# Nanobody substitutions against a TIGR02301 family protein

Target, a TIGR02301 family protein from Hyphomicrobiales: MTRANRLRYVFAAALCLAVTTPATAQTVQPPYEARLIRLSEIVGSVHYLRTLCLKTDEGWRTKMQALIDLEATDPERRARFVAAFNKGYRSFASVHRKCNTVAIEAEELYRKQGLELASEIIARYGN

Starting nanobody, numbered sequentially along the chain: QVQLVESGGGLVQPGGSLRLSCAASGFTSDDDVSGWFRQDPGKEREFVAALSWEGVPIAYADSVKGRFTISRDNAKNTLYLQMNNPKPEDTAVYYCARTADYIGPYKPSTYDYWGQGTQVTVSS

Here is the predicted structure of the unmutated complex.
């Protein structure tokens, strides 16, 4: 169930190695699941707002895609990350069609929240 | 029941223009990403462009940026690809497709519905 990647390896490695047995593994949600779902939502918003105002998102979407490709081999789990990303994207795309001061301020706010959340995940679930 | 039908393909001169259309019918979802892909014989499908349901381009392949424009007319339920300044390497069968996946619009495997394709030939 658990896949090795930088974030998942760091977060899950100690837990999985300590308790796993050769018996059929049960499905276990990682302790960081809710924060990763929220991160996906934030990245969806940031992706839209940067595309709207800067004409490029500077890799935010592709970094999230790479994380999901490593973390979510299970289709149901992947669908939850995709749904969160779509929600974040649409929360701005449905009402903000022009780059203005509000969109610029929203991009900065959500970018800061995303960086803070990523740092929190590393601090709590890292070594 | 659900159907995507491409049209507008044909022969075009380098430096000219061509507009492809994709008519959609039978879909009940209003939150899908729409995409254009293209394929040379014997090769895998190559991503060209994707458009959110809200009508905002999500991505363009680097090879077409600045030359191709993806758009949609919601009243006609029709997706478009405007091909300006086409080059001989743009010769391919072009497919439209739909997916719910806003994160990964590059991968053909994420797309649930496909059209039958329309040939575009750019003369050399």

All structures and binding outcomes here are computed predictions, not measurements.

## Isoleucine 103 to tryptophan and proline 105 to tyrosine

Does this mutant bind more tightly than the template, the best design so far?

Prediction: No, less tightly. In the binder's CDR3, Ile103 lies against target Gln65, Ile68, Val82 and Phe85, its backbone hydrogen bonding to Arg61, which binder Pro105 only grazes. The mutant cannot be placed reliably. Two bulky rings may crowd the site, but neither is tested alone.

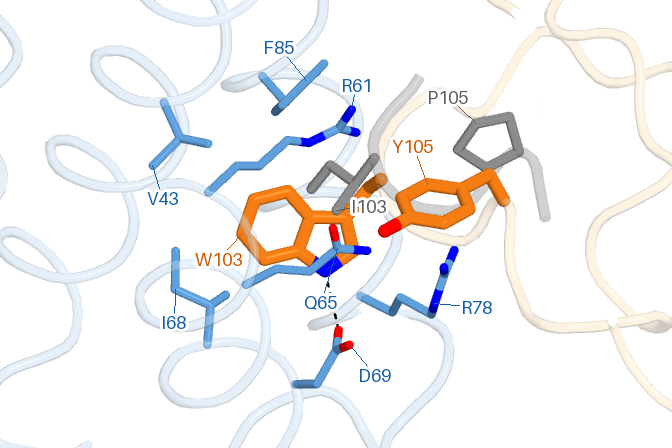
Isoleucine 103 to tryptophan and proline 105 to tyrosine near target Arg61 and Phe85, with old side chains gray, new ones orange and target residues blue. In every panel, a dashed line is a polar contact in that particular model; only those that persist from model to model count as bonds in the text.

## Glycine 104 to leucine

What is the likely effect of this substitution?

Prediction: Likely a loss in binding. Gly104 in CDR3 just brushes target Gln65, and leucine leaves no dependable binding mode. A large, greasy side chain may fit poorly at this polar spot.

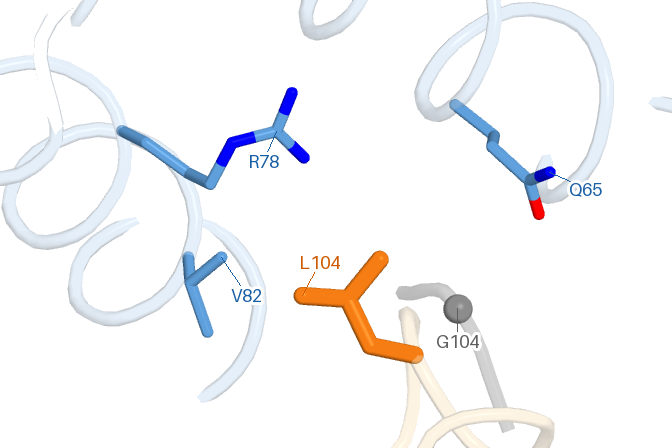
Glycine 104 to leucine near target Gln65, Arg78 and Val82.

## Serine 52 to tyrosine

Is it correct to say that this mutant outperforms the template?

Prediction: Correct; it binds far better and becomes the template. Ser52 in CDR2 touches only target Tyr89. Tyrosine keeps that contact and reaches target His47, adding packing and a hydrogen bond, probably thanks to its long, hydroxyl-tipped ring. The binder also shifts: its Glu54 gains a hydrogen bond to target Tyr89, while its Val56 leaves target Tyr48.

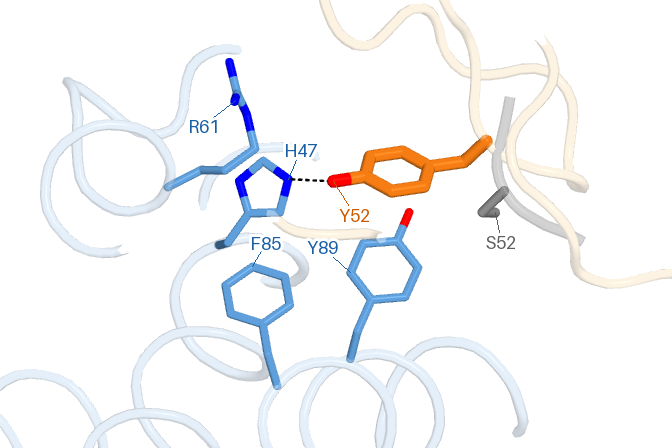
Serine 52 to tyrosine near target His47 and Tyr89.

## Tyrosine 52 to leucine

Could leucine here give the binder a tighter hold?

Prediction: No, a far looser hold. Leucine still meets target Tyr89 but loses His47, and the binder moves, separating its Glu54 from Tyr89. A shorter, nonpolar side chain apparently cannot replace tyrosine.

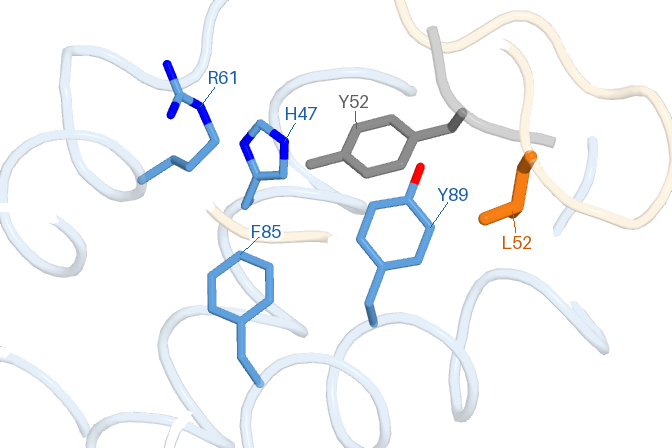
Tyrosine 52 to leucine near target His47 and Tyr89.

## Alanine 59 to isoleucine and threonine 110 to serine

Does this pair bind more tightly than the template?

Prediction: No, less tightly. Ala59 in CDR2 skims target Arg61, and Thr110 in CDR3 skims target Arg78; neither replacement makes a lasting contact. Packing also disappears between binder Tyr52 and target His47, and between binder Ile58 and target Arg61, suggesting an indirect cost.

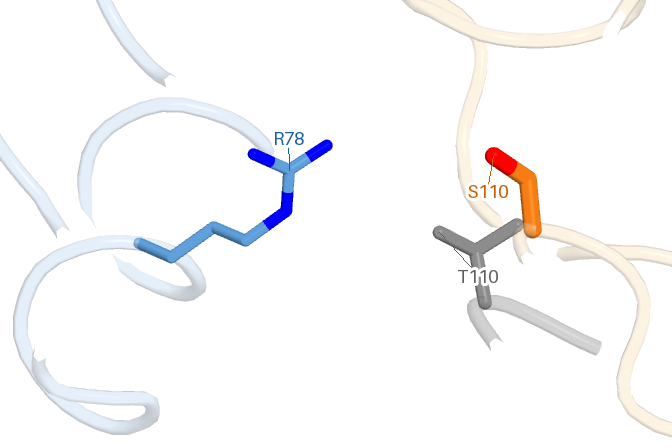
Threonine 110 to serine near target Arg78.

## Alanine 59 to isoleucine and isoleucine 103 to leucine

What is the likely effect of this combination?

Prediction: Likely a loss in binding. Leu103 keeps most of isoleucine's contacts but misses target Val82. Ile59 again makes no lasting contact, and binder Ile58 again leaves target Arg61, although binder Val56 and Pro57 gain contacts with target Tyr89. Both mutants carrying Ile59 fare worse, which casts suspicion on it without isolating it.

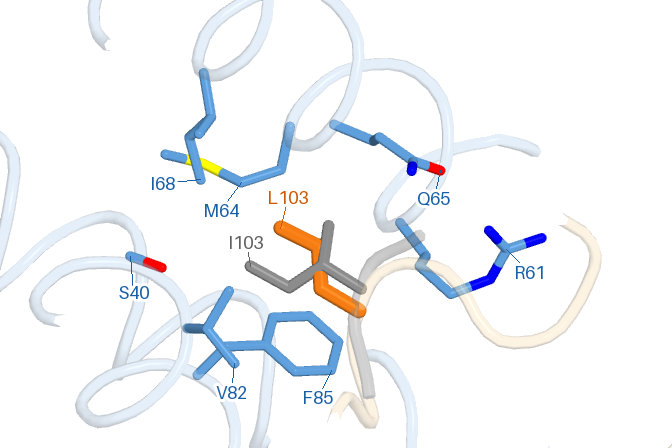
Isoleucine 103 to leucine near target Met64, Ile68, Val82 and Phe85.

## Tyrosine 52 to phenylalanine

Is it correct to say that phenylalanine outperforms tyrosine here?

Prediction: Incorrect; it binds far worse. The ring stays against target Tyr89, but both the hydrogen bond and the packing with His47 vanish. Binder Ile103 also loses target Met64. Since only a hydroxyl is removed, that group appears important in this template.

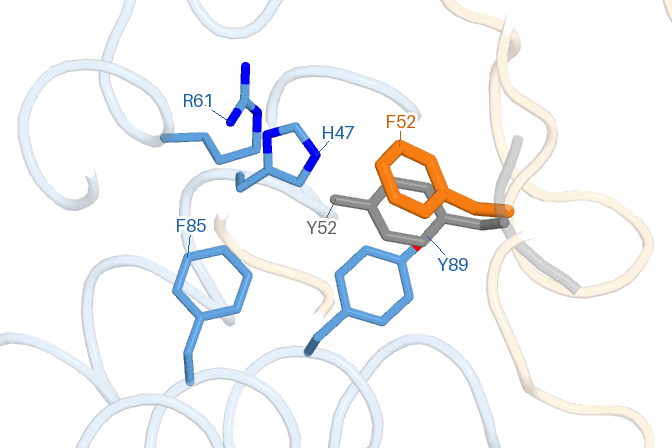
Tyrosine 52 to phenylalanine near target His47 and Tyr89.

## Tyrosine 102 to phenylalanine

Could removing this CDR3 hydroxyl tighten the hold?

Prediction: No, a looser hold. Both rings rest on target Phe85, Asn86, Tyr89 and Arg90, but the mutant loses a backbone hydrogen bond to Asn86. The hydroxyl may help seat the residue, though the contacts do not show how.

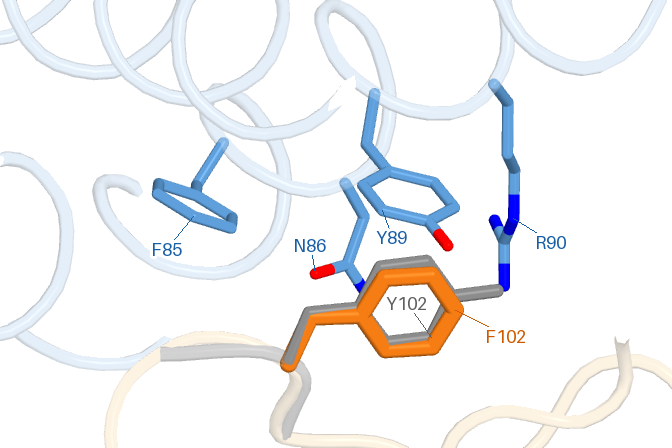
Tyrosine 102 to phenylalanine near target Phe85, Asn86, Tyr89 and Arg90.

## Proline 57 to serine

Does the serine mutant bind more tightly than the template?

Prediction: Yes, far more tightly, and it becomes the template. Pro57 in CDR2 has no consistent contact, whereas serine hydrogen bonds to target Tyr89. Binder Glu54 gains packing against target Tyr48, Ala93 and Arg97, perhaps because the loop is freer without proline's ring. Binder Ile58 leaves target Arg61 and binder Tyr52 leaves target His47, so neither contact is indispensable.

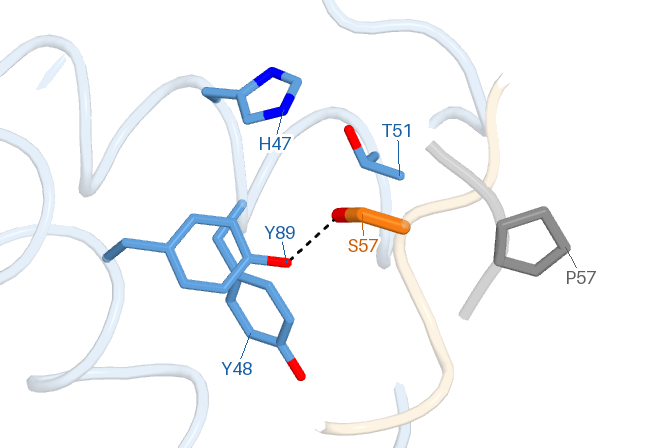
Proline 57 to serine near target Tyr48 and Tyr89, with the old binder overlaid on the new pose.

## Glutamate 54 to aspartate

What is the likely effect of shortening this CDR2 side chain?

Prediction: Likely no real change, so glutamate stays. Aspartate keeps the hydrogen bond and packing with target Tyr89 but gives up Tyr48, Ala93 and Arg97, while binder Trp53 gains contact with Tyr89. The Tyr89 interaction may matter more than the extra reach.

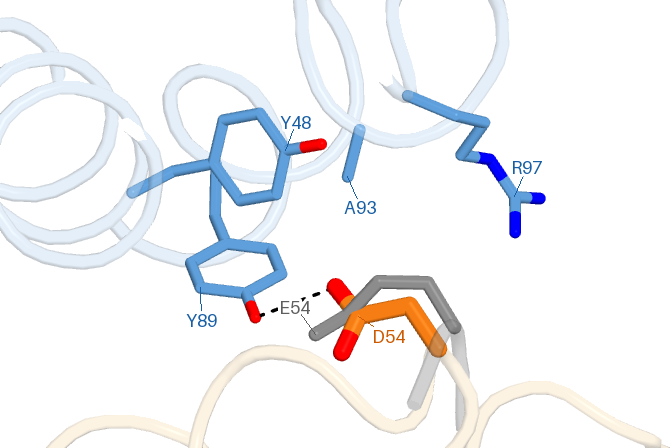
Glutamate 54 to aspartate near target Tyr48, Tyr89, Ala93 and Arg97.

## Valine 56 to glycine and tyrosine 102 to proline

Is it correct to say that this pair outperforms the template?

Prediction: Incorrect; it binds far worse, with no reliable placement. In the template, Val56 in CDR2 covers target Tyr48, Thr51 and Leu52, while Tyr102 spans its usual patch and hydrogen bonds to target Asn86 and Arg90. Stripping packing surface from both loops probably explains the loss, but their shares are unknown.

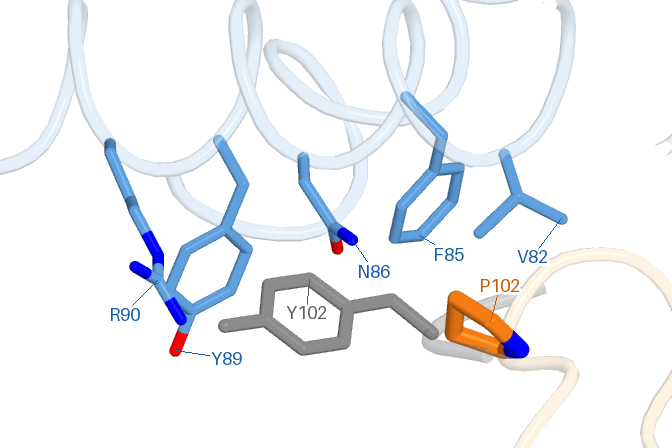
Tyrosine 102 to proline near target Phe85, Asn86, Tyr89 and Arg90.

## Isoleucine 103 to leucine

Could leucine alone give a tighter hold?

Prediction: No, the hold stays similar, and isoleucine remains. Leucine preserves the backbone hydrogen bond to target Arg61 and the packing against Met64, Gln65, Ile68, Val82 and Phe85. This largely hydrophobic patch seems to accept either branching pattern.

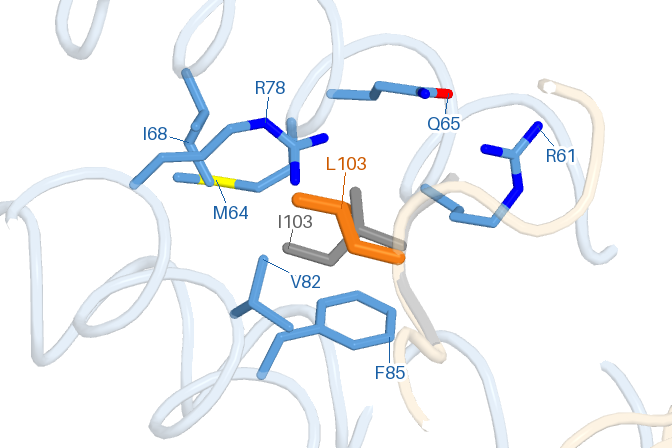
Isoleucine 103 to leucine near target Met64, Ile68, Val82 and Phe85.

## Isoleucine 103 to methionine

Does methionine bind more tightly than the template's isoleucine?

Prediction: No, about as tightly, so the template is unchanged. Methionine keeps the same target partners except Val82. Binder Pro105 gains packing with target Arg61, while binder Lys107 approaches the like-charged target Arg78. Moderate size and hydrophobicity seem to count more than exact shape at 103.

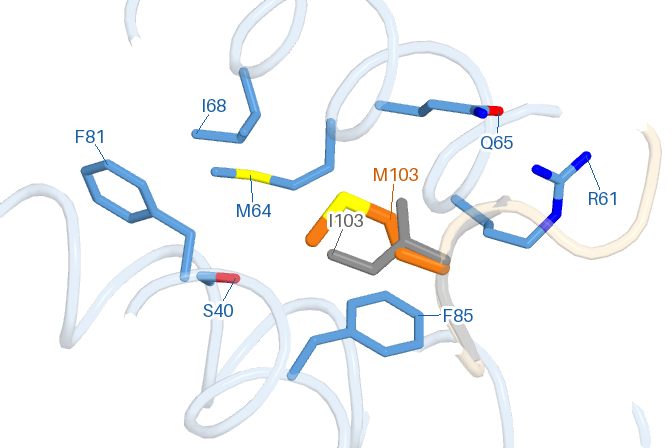
Isoleucine 103 to methionine near target Met64, Ile68 and Phe85.

## Glycine 104 to serine and tyrosine 106 to glycine

What is the likely effect of these CDR3 substitutions?

Prediction: Likely a gain in binding, and the mutant becomes the template. Ser104 trades glycine's backbone hydrogen bond to target Gln65 for packing there and a hydrogen bond to target Arg78. Gly106 gives up tyrosine's contact with target Arg61, which binder Pro105 now meets. Small, polar serine plausibly suits a spot where leucine does not, but the gain belongs to the pair.

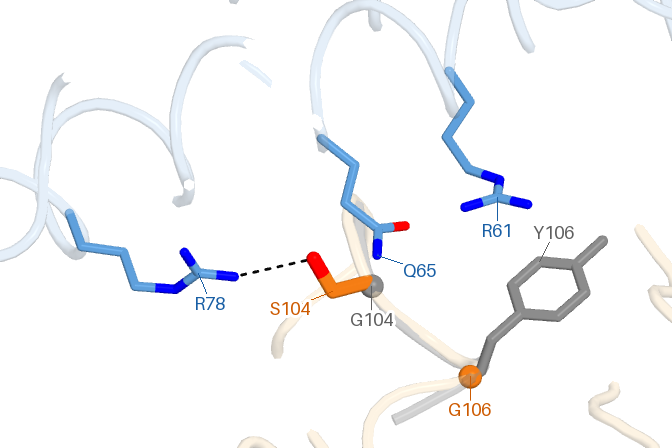
Glycine 104 to serine and tyrosine 106 to glycine near target Arg61, Gln65 and Arg78.

## Tyrosine 52 to phenylalanine and tyrosine 102 to valine

Is it correct to say that this mutant outperforms the template?

Prediction: Incorrect; it binds far worse. Phe52 keeps target Tyr89 and adds Arg61. Val102 retains target Phe85, Asn86 and Tyr89 but loses both packing and a hydrogen bond with Arg90, presumably being too short and nonpolar. Binder Glu54 and Val56 also shed contacts. Either substitution could contribute.

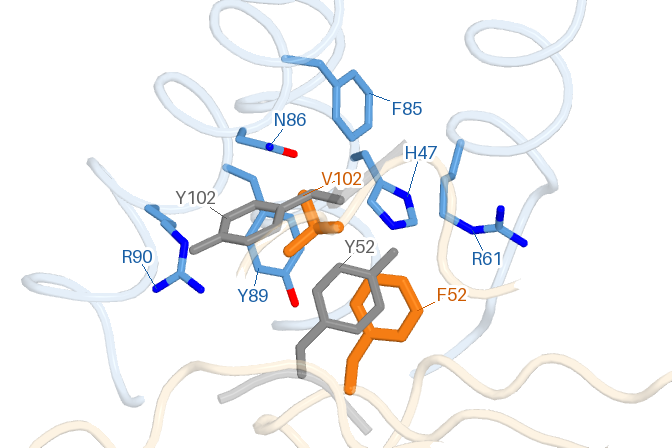
Tyrosine 52 to phenylalanine and tyrosine 102 to valine near target Tyr89 and Arg90.

## Alanine 100 to proline and tyrosine 102 to arginine

Could this pair give the binder a tighter hold?

Prediction: No, a far looser hold, and no trustworthy binding mode emerges. In the template, both CDR3 residues make backbone hydrogen bonds to target Asn86. Proline restricts the backbone and lacks an amide hydrogen, while arginine replaces an aromatic ring with positive charge near target Arg90. Either could disrupt the site.

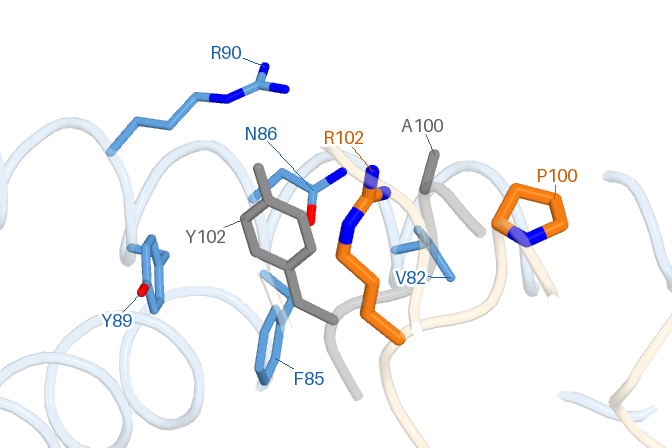
Alanine 100 to proline and tyrosine 102 to arginine near target Asn86 and Arg90.

## What the predictions favor

The best design carries Tyr52, Ser57, Ser104 and Gly106, and is predicted to bind far better than the start, with a confidently modelled interface.

Final sequence: QVQLVESGGGLVQPGGSLRLSCAASGFTSDDDVSGWFRQDPGKEREFVAALYWEGVSIAYADSVKGRFTISRDNAKNTLYLQMNNPKPEDTAVYYCARTADYISPGKPSTYDYWGQGTQVTVSS

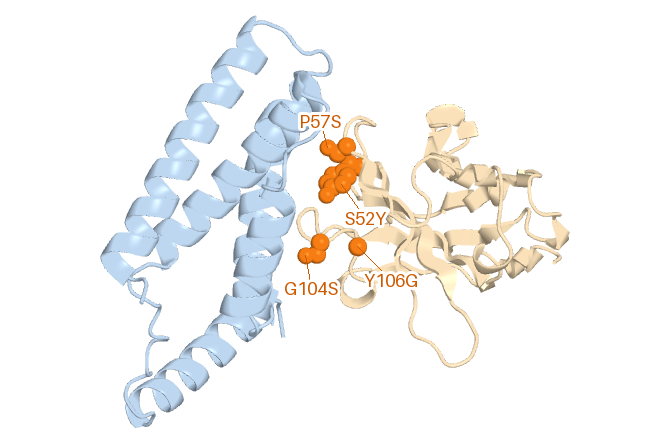
The final complex, with the target pale blue, the binder pale orange and side chains that differ from the start as orange spheres.

The predictions favor a CDR2 gathered around target Tyr89: tyrosine at 52, a small hydrogen-bonding serine at 57, and glutamate or aspartate at 54. Binder Val56 adds packing against target Tyr48, Thr51 and Leu52.

In CDR3, they favor tyrosine at 102 across target Phe85, Asn86, Tyr89 and Arg90, and a medium hydrophobic side chain at 103 against target Met64, Ile68 and Phe85. Serine 104 and glycine 106 are favored together. Binder Asp31, Asp101 and Lys107 form salt bridges with target Arg90, Arg78 and Asp69, respectively, though none is tested by substitution.

The predictions argue against replacing either Tyr52 or Tyr102, even with phenylalanine, and against leucine at 104. Gly56, Ile59, Pro100, Trp103, Tyr105 and Ser110 appear only in unfavorable pairs, so they warrant caution without individual blame.